The binder covered a broad surface of a DUF4274 domain-containing protein from Acinetobacter. This surface included a long loop rich in aromatic residues and methionines, neighbouring strands, and the helical C-terminal region. The binder was a 65-residue miniprotein with three helices and an extended loop after the first.

Target sequence: MPRILKNIDQIALEKQRDVLYVLFHSSYNDIFNNEDLTLKFHYETCIARQQLIEWLEKHEIDFSECFGWSSRSGIMSMPYLGEIYLDVPFDEANPKYQLLYNHLENSDGSMKVQGIEWFYYPLEKAIENHNLNLKDDLDEDFI

Starting binder: SREEAIEVAREFIRRRRILKSSRRPRSGKPAYSPEHDEEFLRFLEEFEDYFSPSLIEKLLRLYFQ

The predicted pose of the binder on its target:
């Protein structure tokens, strides 16, 4: 069975708060340094992600994999792309949040590192989506 | 399998909802990108043999809702 990682809305419901998470993309330098880059993003070799994880560990900021499927077969259309949940409240007064903000963003709100973006997901939207999922009926097909 | 394809479709819908509601902490820039919509549509085309026309219509309604 492929490993199914916790999705962001599930994490928000479990934590009962807004959720901070990180997405990774190929960097501009990766493209220029490899003429035949296949367009396939490989999170295991993403230097920016490795550096961020080392920084998180140094500052004792807990994180976990999230937001995707861990597929060994390579057939699944939605593979895990290295996304991580940051176990820190979205709270301007929280010291770990302040460390994260200053590490990840420039003063103007742009990202310091190409290939790293971070976001918050509101708890109220997680509740709303949970209620919508309970109302969805996918058994209209003839199984 | 068909069950796996349906679960992937559910995950596409769920992920889109999450990305459309996610924001950059200060700027408020949305996380959503149109590229994800194209991936979903390509997935539906690639696995169309697994879905009835009525299921495809429902999946599209839920996804773009």
């Amino acid at each position: 069975m492929p490993r199914i990682l916790k999705n962001i809305d599930q994490i928000a419901l479990e934590k009962q708060r807004d959720v901070l998470y990180v997405l990774f993309h190929s960097s501009y330098n990766d493209i220029f340094n490899n003429e035949d880059l296949t367009l396939k993003f490989h999170y295991e070799t993403c230097i920016a992600r490795q550096q961020l994880i080392e920084w998180l560990e140094k500052h004792e900021i807990d994180f976990s994999e999230c937001f995707g499927w861990s597929s060994r077969s390579g057939i699944m259309s939605m593979p895990y792309l290295g996304e991580i949940y940051l176990d820190v409240p979205f709270d301007e007064a929280n010291p770990k949040y302040q460390l994260l903000y200053n590490h990840l963003e420039n003063s103007d709100g742009s990202m310091k590192v190409q290939g790293i973006e971070w976001f918050y997901y509101p708890l109220e939207k997680a509740i709303e989506n949970h209620n919508l999922n309970l109302k969805d009926d996918l058994d209209e097909d003839f199984i | 399998s068909r069950e796996e394809a349906i679960e992937v479709a559910r995950e596409f819908i769920r992920r889109r909802r999450i990305l459309k509601s996610s924001r950059r902490p200060r700027s408020g820039k949305p996380a959503y990108s149109p590229e994800h919509d194209e991936e979903f549509l390509r997935f539906l085309e690639e696995f169309e043999d697994y879905f009835s026309p009525s299921l495809i219509e429902k999946l599209l309604r839920l996804y773009f809702q």

All structures and binding effects here were computed, and only experiments could confirm them. Each mutant was compared with the template, the best design up to that point. Substituted residues always belong to the binder, and the partners they touched belong to the target.

## Mutant 1: positions 2, 14, 18 and 22

Arginine 2 went to phenylalanine, arginine 14 to proline, isoleucine 18 to valine and serine 22 to asparagine. Arg2 had touched target Ile143, Arg14 had paired with Asp9, Ile18 had nestled among Ile8, Asp9, Phe67 and Tyr121, and Ser22 had hydrogen-bonded to Tyr21. Against the template, this mutant ranked far lower for predicted binding. No reliable complex emerged. Proline may have disrupted helix 1, although its effect was not isolated.

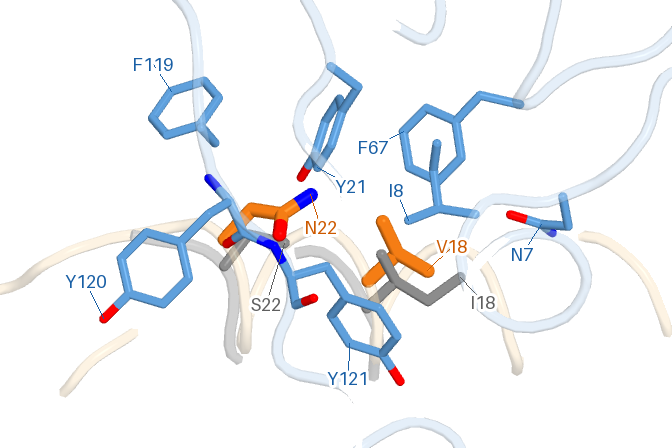
Isoleucine 18 to valine and serine 22 to asparagine, overlaid on the template's pose near target Tyr21, Phe67 and Tyr121, with old side chains gray, new ones orange and target residues blue. Here and below, any dashes link polar atoms that lie close in one sampled model; the text goes by what most predictions agree on, which may be fewer bonds.

## Mutant 2: positions 2, 15, 17 and 30

Arginine 2 became leucine, arginine 15 histidine, arginine 17 glutamate and proline 30 valine. Arg15 had bonded to target Glu83 and the Phe67 backbone, whereas Arg17 and Pro30 only grazed the target. The interface was predicted to bind about as well as before. His15 lost both polar links but still lay against Phe67 and Met78, suggesting that packing mattered more here than charge.

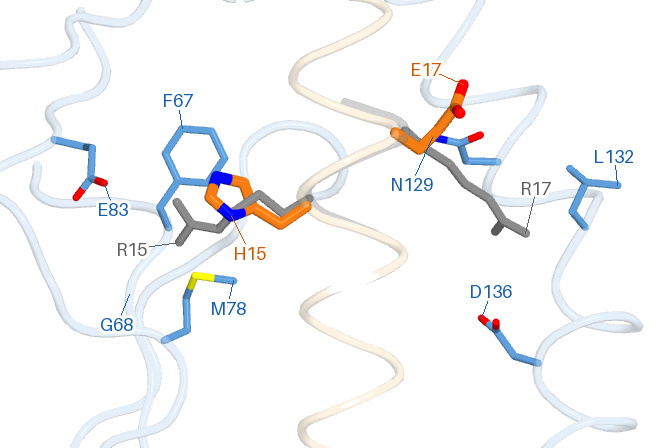
Arginine 15 to histidine and arginine 17 to glutamate, with target Phe67, Met78, Glu83 and Asn129.

## Mutant 3: position 11

Glutamate 11, which hydrogen-bonded to target Asn7 and rested on Trp69 and Met78, was changed to methionine. In summary, the prediction was a neutral change. Met11 touched Gly68 and Trp69, so nonpolar contact may have offset the lost hydrogen bond.

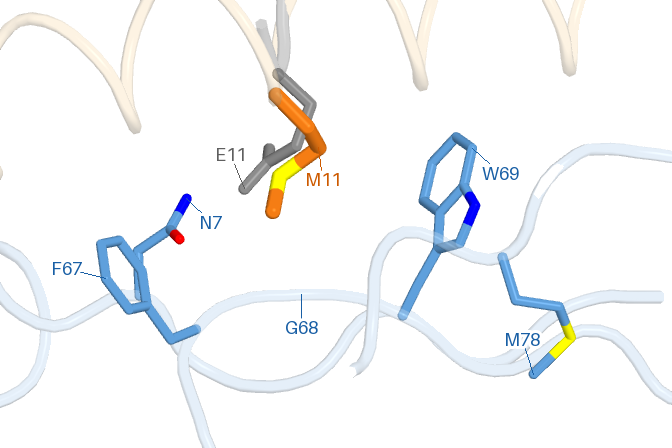
Glutamate 11 to methionine, with target Asn7, Trp69 and Met78.

## Mutant 4: positions 8, 17, 26 and 59

The substitutions were valine 8 to tryptophan, arginine 17 to isoleucine, arginine 26 to isoleucine and leucine 59 to aspartate. Val8 had touched target Trp69, Arg26 had bonded to Glu92 and Tyr101, and Leu59 had met Leu138. Predicted affinity fell steeply, and the binder could not be placed with confidence. Crowding by tryptophan and a charge facing Leu138 were both plausible causes.

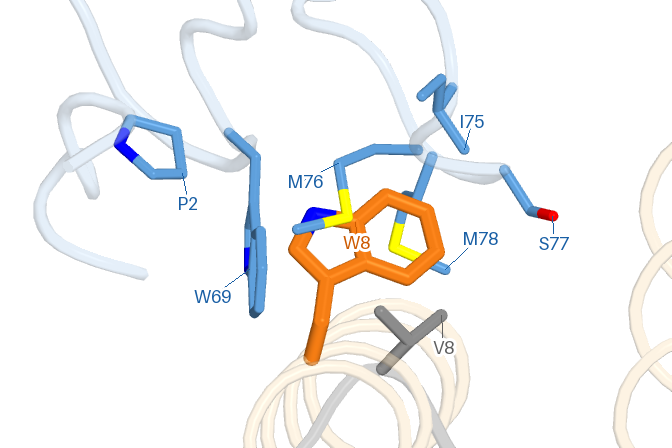
Valine 8 to tryptophan, overlaid on the template's pose near target Trp69, Met76 and Met78.

## Mutant 5: positions 18, 19, 22 and 36

Isoleucine 18 went to phenylalanine, leucine 19 to methionine, serine 22 to tryptophan and histidine 36 to leucine. Ile18 and Leu19 had shared target Phe67, Ser22 had bonded to Tyr21, and His36 had no stable partner. The mutant ranked below the template for computed binding. Trp22 reached several aromatic residues, but the binder shifted, and positions 18 and 19 left Phe67. The larger side chains probably did not fit the original arrangement.

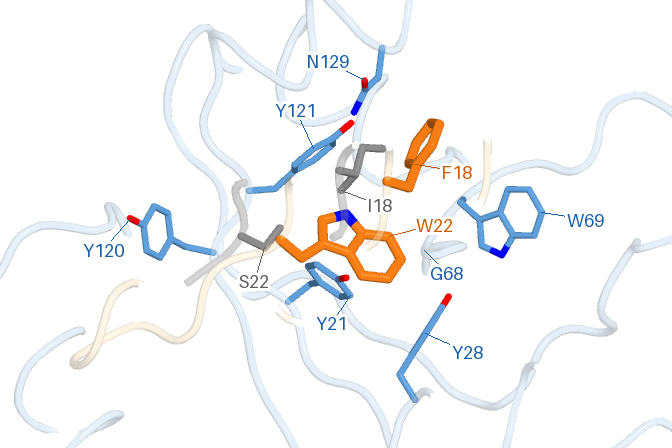
Isoleucine 18 to phenylalanine and serine 22 to tryptophan, with target Tyr21, Trp69 and Tyr121.

## Mutant 6: positions 21, 26, 54 and 55

Serine 21 and arginine 26 each became glycine, serine 54 alanine and leucine 55 valine. Ser21 had lain against target Tyr121 and Lys125, Arg26 had engaged Glu92 and Tyr101, and the others touched little. Modelled binding was essentially unchanged. Gly26 made a backbone hydrogen bond to Glu105 and Val55 reached Phe142, perhaps compensating for the lost side chains.

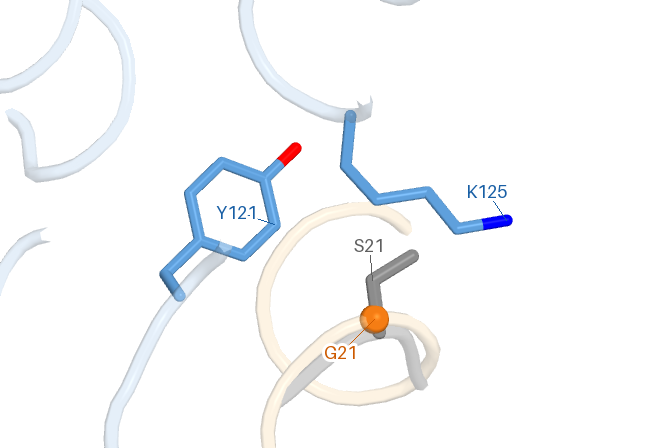
Serine 21 to glycine, with target Tyr121 and Lys125.

## Mutant 7: positions 11, 25, 35 and 55

This mutant combined glutamate 11 to methionine, proline 25 to isoleucine, glutamate 35 to arginine and leucine 55 to valine. Glu11 had touched target Asn7, Trp69 and Met78, and Pro25 had met Phe90 and Trp118. Glu35 was free, and Leu55 brushed Leu138. The net result was a predicted improvement, and all four substitutions entered the template.

Ile25 kept proline's partners and added Tyr101 and Tyr120, as a branched hydrocarbon might when filling an aromatic pocket. Met11 lay on Trp69 and Met78, Val55 reached Phe142, and Arg35 remained free. Since Met11 and Val55 had appeared in neutral mutants, Ile25 was an attractive but unproven explanation.

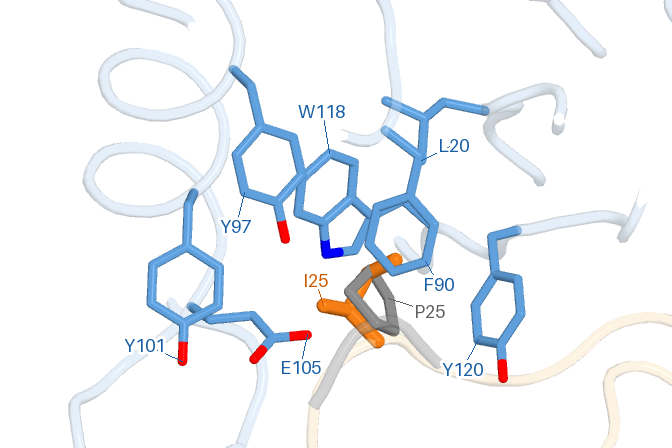
Proline 25 to isoleucine, with target Phe90, Tyr101, Trp118 and Tyr120.

## Mutant 8: positions 6, 12, 14 and 31

Isoleucine 6 and phenylalanine 12 each went to methionine, arginine 14 to alanine and alanine 31 to glutamine. Their respective partners had been target Phe142, Met78, Asn133 with Asp137, and Phe119. Computed affinity dropped sharply relative to the template. Gln31 gained a hydrogen bond to Tyr21, but Met12 lost Met78 and Ala14 could form no salt bridge. Either loss might have loosened helix 1.

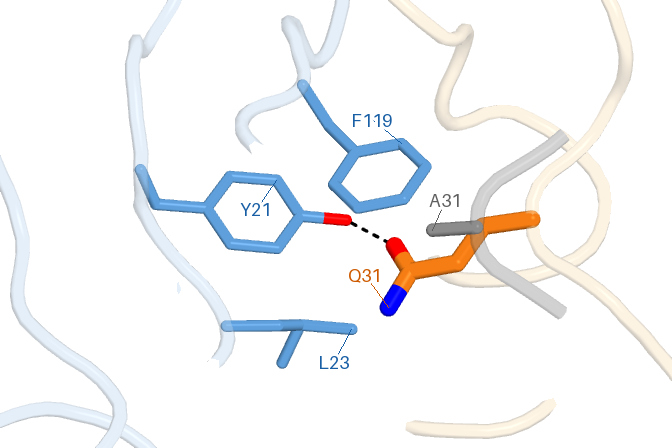
Alanine 31 to glutamine, with target Tyr21, Leu23 and Phe119.

## Mutant 9: position 47

Phenylalanine 47, which sat in helix 2 against target Ile75 and Met76, became tyrosine. The mutant ranked level with the template for predicted binding. Tyr47 only skimmed those residues, suggesting that close contact here was not critical.

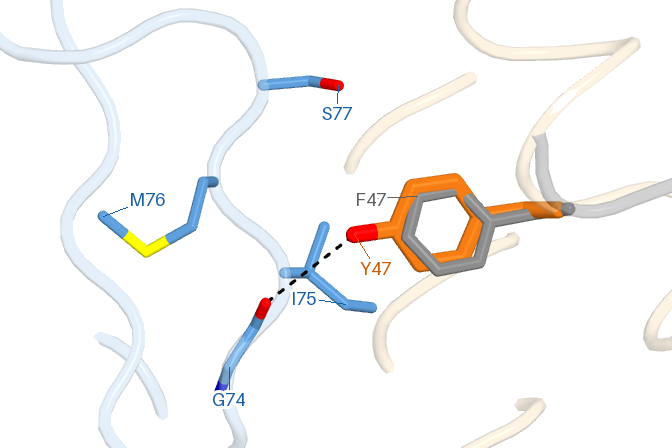
Phenylalanine 47 to tyrosine, with target Ile75 and Met76.

## Mutant 10: positions 4, 6, 11 and 30

Glutamate 4 went to lysine, isoleucine 6 to arginine, methionine 11 to phenylalanine and proline 30 to glutamate. Glu4 had bonded to the backbone of target Arg72 and Ser73, Ile6 had touched Phe142, Met11 had met Trp69 and Met78, and Pro30 had grazed Phe119. The interface was predicted to bind worse. Lys4 moved to Met1, Arg6 to Ile143, and Phe11 left Met78 while gaining Asn7, Phe67 and Gly68. Together they may have unsettled helix 1.

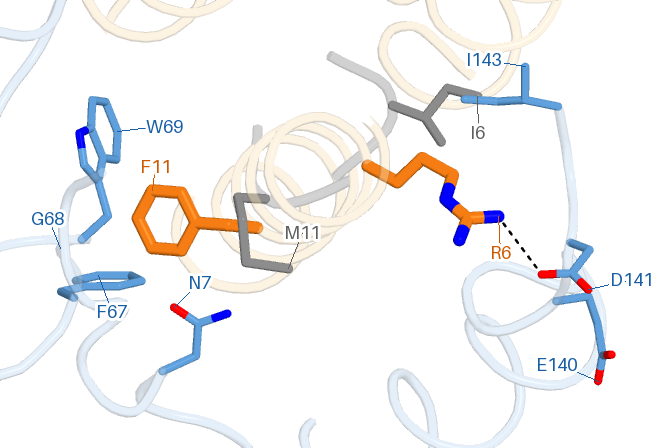
Methionine 11 to phenylalanine and isoleucine 6 to arginine, with target Phe67, Trp69 and Ile143.

## Mutant 11: positions 12, 24, 26 and 31

Phenylalanine 12 became tryptophan, arginine 24 valine, arginine 26 serine and alanine 31 phenylalanine. Phe12 had touched target Met78, Arg24 had paired with Glu117, Arg26 had bonded to Tyr101, and Ala31 had met Phe119. Overall, the computed change was neutral. Trp12 spanned Met78 and Pro79, Val24 and Phe31 lay on Phe119, and the Ser26 backbone bonded to Glu105. The two loop arginines therefore seemed replaceable, at least in this combination.

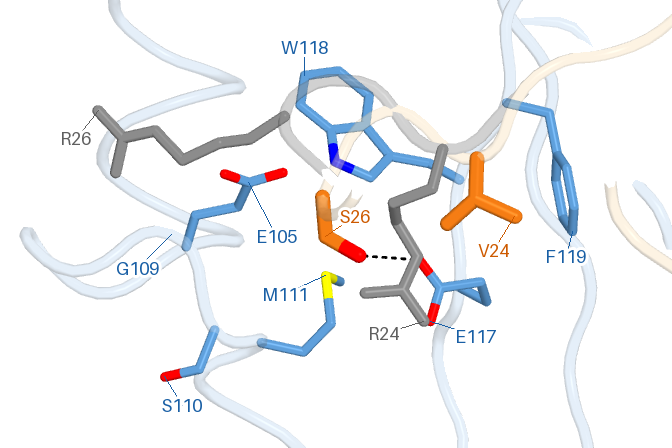
Arginine 24 to valine and arginine 26 to serine, with target Glu105, Glu117 and Phe119.

## Mutant 12: positions 4, 17, 18 and 23

The substitutions were glutamate 4 to asparagine, arginine 17 to glutamine, isoleucine 18 to arginine and arginine 23 to asparagine. Glu4 had held target Ser71 through Ser73, Arg17 had bonded to Asn133 and Asp136, Ile18 had sat between Ile8, Phe67 and Tyr121, and Arg23 had paired its backbone with Tyr120. Predicted affinity fell. Asn23 preserved that pairing, which needs no particular side chain, but the binder shifted and Arg18 lost Phe67. A charge probably suited this largely nonpolar site poorly.

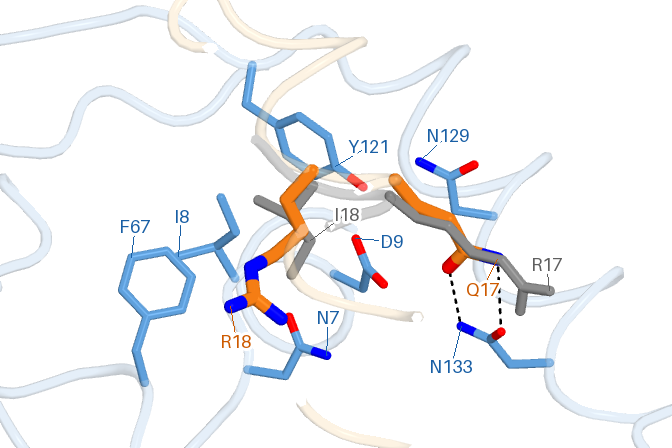
Isoleucine 18 to arginine and arginine 17 to glutamine, with target Ile8, Phe67, Tyr121 and Asn133.

## Mutant 13: positions 1, 4, 7 and 17

Serine 1 went to glycine, glutamate 4 to aspartate, glutamate 7 to threonine and arginine 17 to proline. Ser1 had grazed target Met76, Glu4 had held Ser71 through Ser73, Glu7 had touched Trp69, and Arg17 had reached Asn129, Asn133 and Asp136. The mutant ranked lower than the template for modelled binding. The binder moved, with Asp4 and Thr7 meeting the target's N-terminus. Proline, which cannot donate a backbone hydrogen bond, may have distorted helix 1.

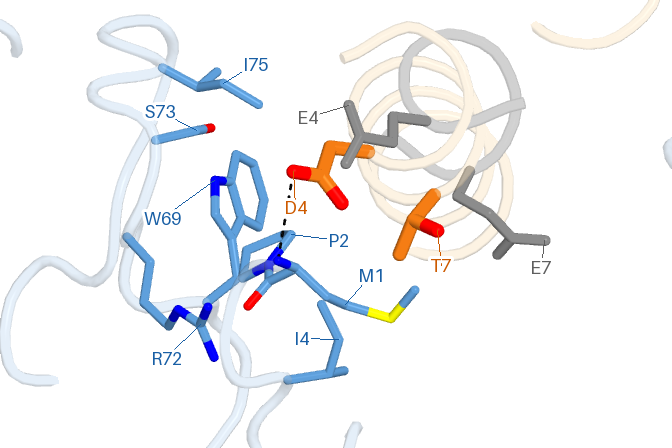
Glutamate 4 to aspartate and glutamate 7 to threonine, with target Met1, Ile4 and Trp69.

## Mutant 14: positions 15, 21, 50 and 55

Arginine 15, tyrosine 50 and valine 55 each became leucine, and serine 21 became alanine. Arg15 had touched target Phe67 and Met78, Tyr50 Met76, Val55 Phe142, and Ser21 Tyr121, Lys125 and Asn129. The interface was predicted to bind far worse. With no trustworthy pose, there were no contacts to explain why.

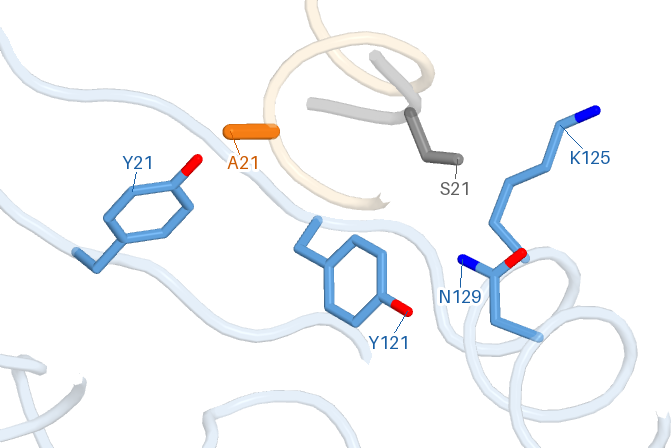
Serine 21 to alanine, overlaid on the template's pose near target Tyr121, Lys125 and Asn129.

## Mutant 15: position 32

Tyrosine 32, a loop residue with no lasting target contact, was changed to serine. The computed verdict was an improvement, and Ser32 joined the template. It merely brushed target Glu117, but binder Ile25 gained Phe119, and binder His36 reached Leu23 and Leu81. The benefit was probably indirect: removing the ring may have let the loop and helix 2 settle against the target.

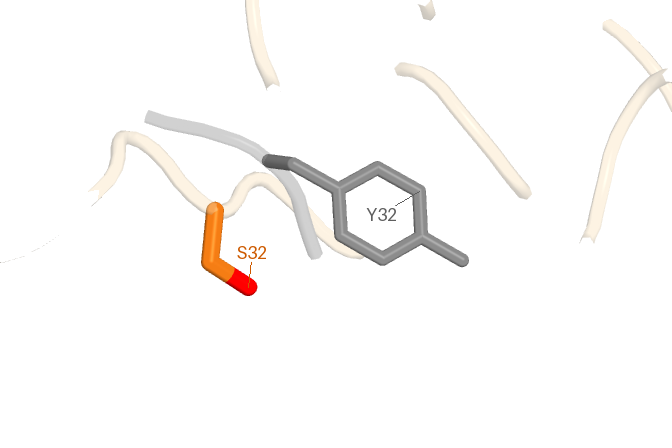
Tyrosine 32 to serine, with no target residue near enough to be drawn.

## Mutant 16: position 4

Glutamate 4, which touched target Ser71 and hydrogen-bonded to Arg72 and Ser73, became alanine. Predicted affinity stayed level. Ala4 only grazed Ser71 and Met76, so those bonds apparently added little, perhaps because water competed for them.

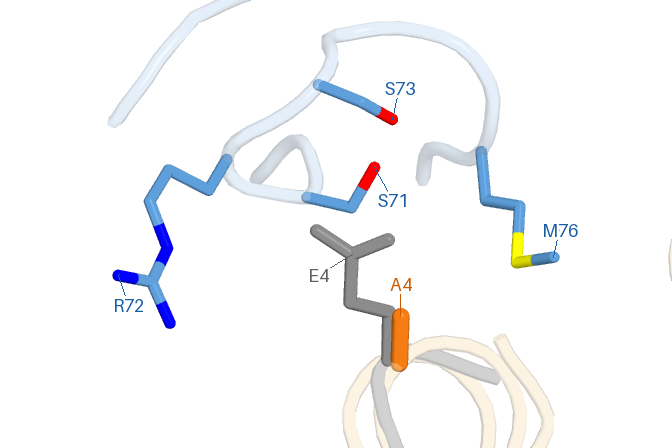
Glutamate 4 to alanine, with target Ser71, Arg72, Ser73 and Met76.

## Mutant 17: position 39

Glutamate 39, lying against target Pro79 and Leu81, went to tyrosine. Compared with the template, it ranked lower for predicted binding. Tyr39 added Met78, but binder Val8 and Met11 both lost that residue. The ring seemed to compete with helix 1 for the same methionine.

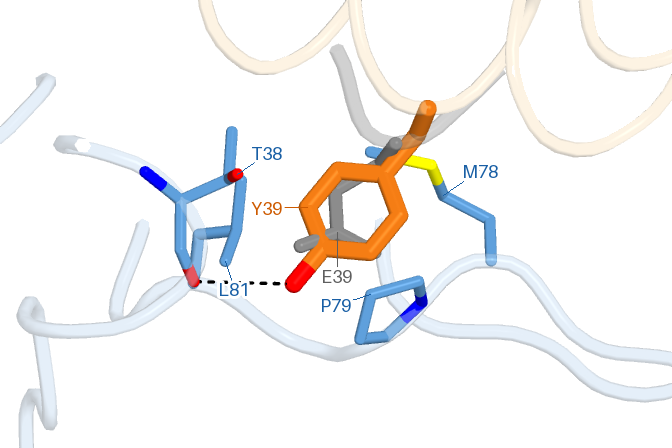
Glutamate 39 to tyrosine, with target Met78, Pro79 and Leu81.

## Mutant 18: position 42

Arginine 42, in helix 2 without a stable target partner, became glutamine. The modelled interface bound no differently. Gln42 just brushed target Lys40, consistent with a peripheral position.

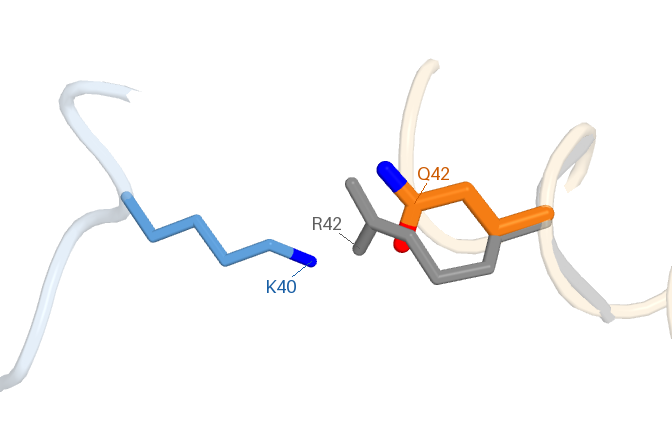
Arginine 42 to glutamine, with target Lys40.

## What the predictions favored

The best design was mutant 15, which carried Met11, Ile25, Ser32, Arg35 and Val55. It was predicted to bind better than the starting design, with a confidently modelled interface.

Final binder: SREEAIEVARMFIRRRRILKSSRRIRSGKPASSPRHDEEFLRFLEEFEDYFSPSVIEKLLRLYFQ

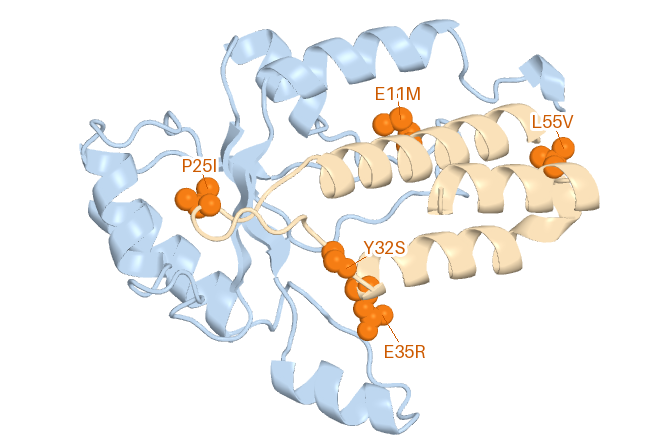
The whole final complex, with the target pale blue, the binder pale orange and side chains differing from the start as orange spheres.

The predictions favored nonpolar packing at several sites. Binder Val8, Met11 and an aromatic residue at 12 covered the target loop around Trp69 and Met78. Ile18 fitted between target Phe67 and Tyr121, and Ile25 occupied the pocket lined by Phe90, Tyr101, Trp118 and Tyr120. Binder Phe47 and Tyr50 met target Met76, while Leu59 and Leu62 covered Leu138. Backbone pairing between binder position 23 and target Tyr120 held the loop, and small serine was preferred to tyrosine at binder position 32.

Polar contacts from binder positions 4, 15, 24 and 26 appeared more negotiable. The predictions argued against tyrosine at 39. More tentatively, because these substitutions came in groups, they disfavored proline within helix 1, bulk at 8, charge at 59, and replacing Arg14 or Ile18.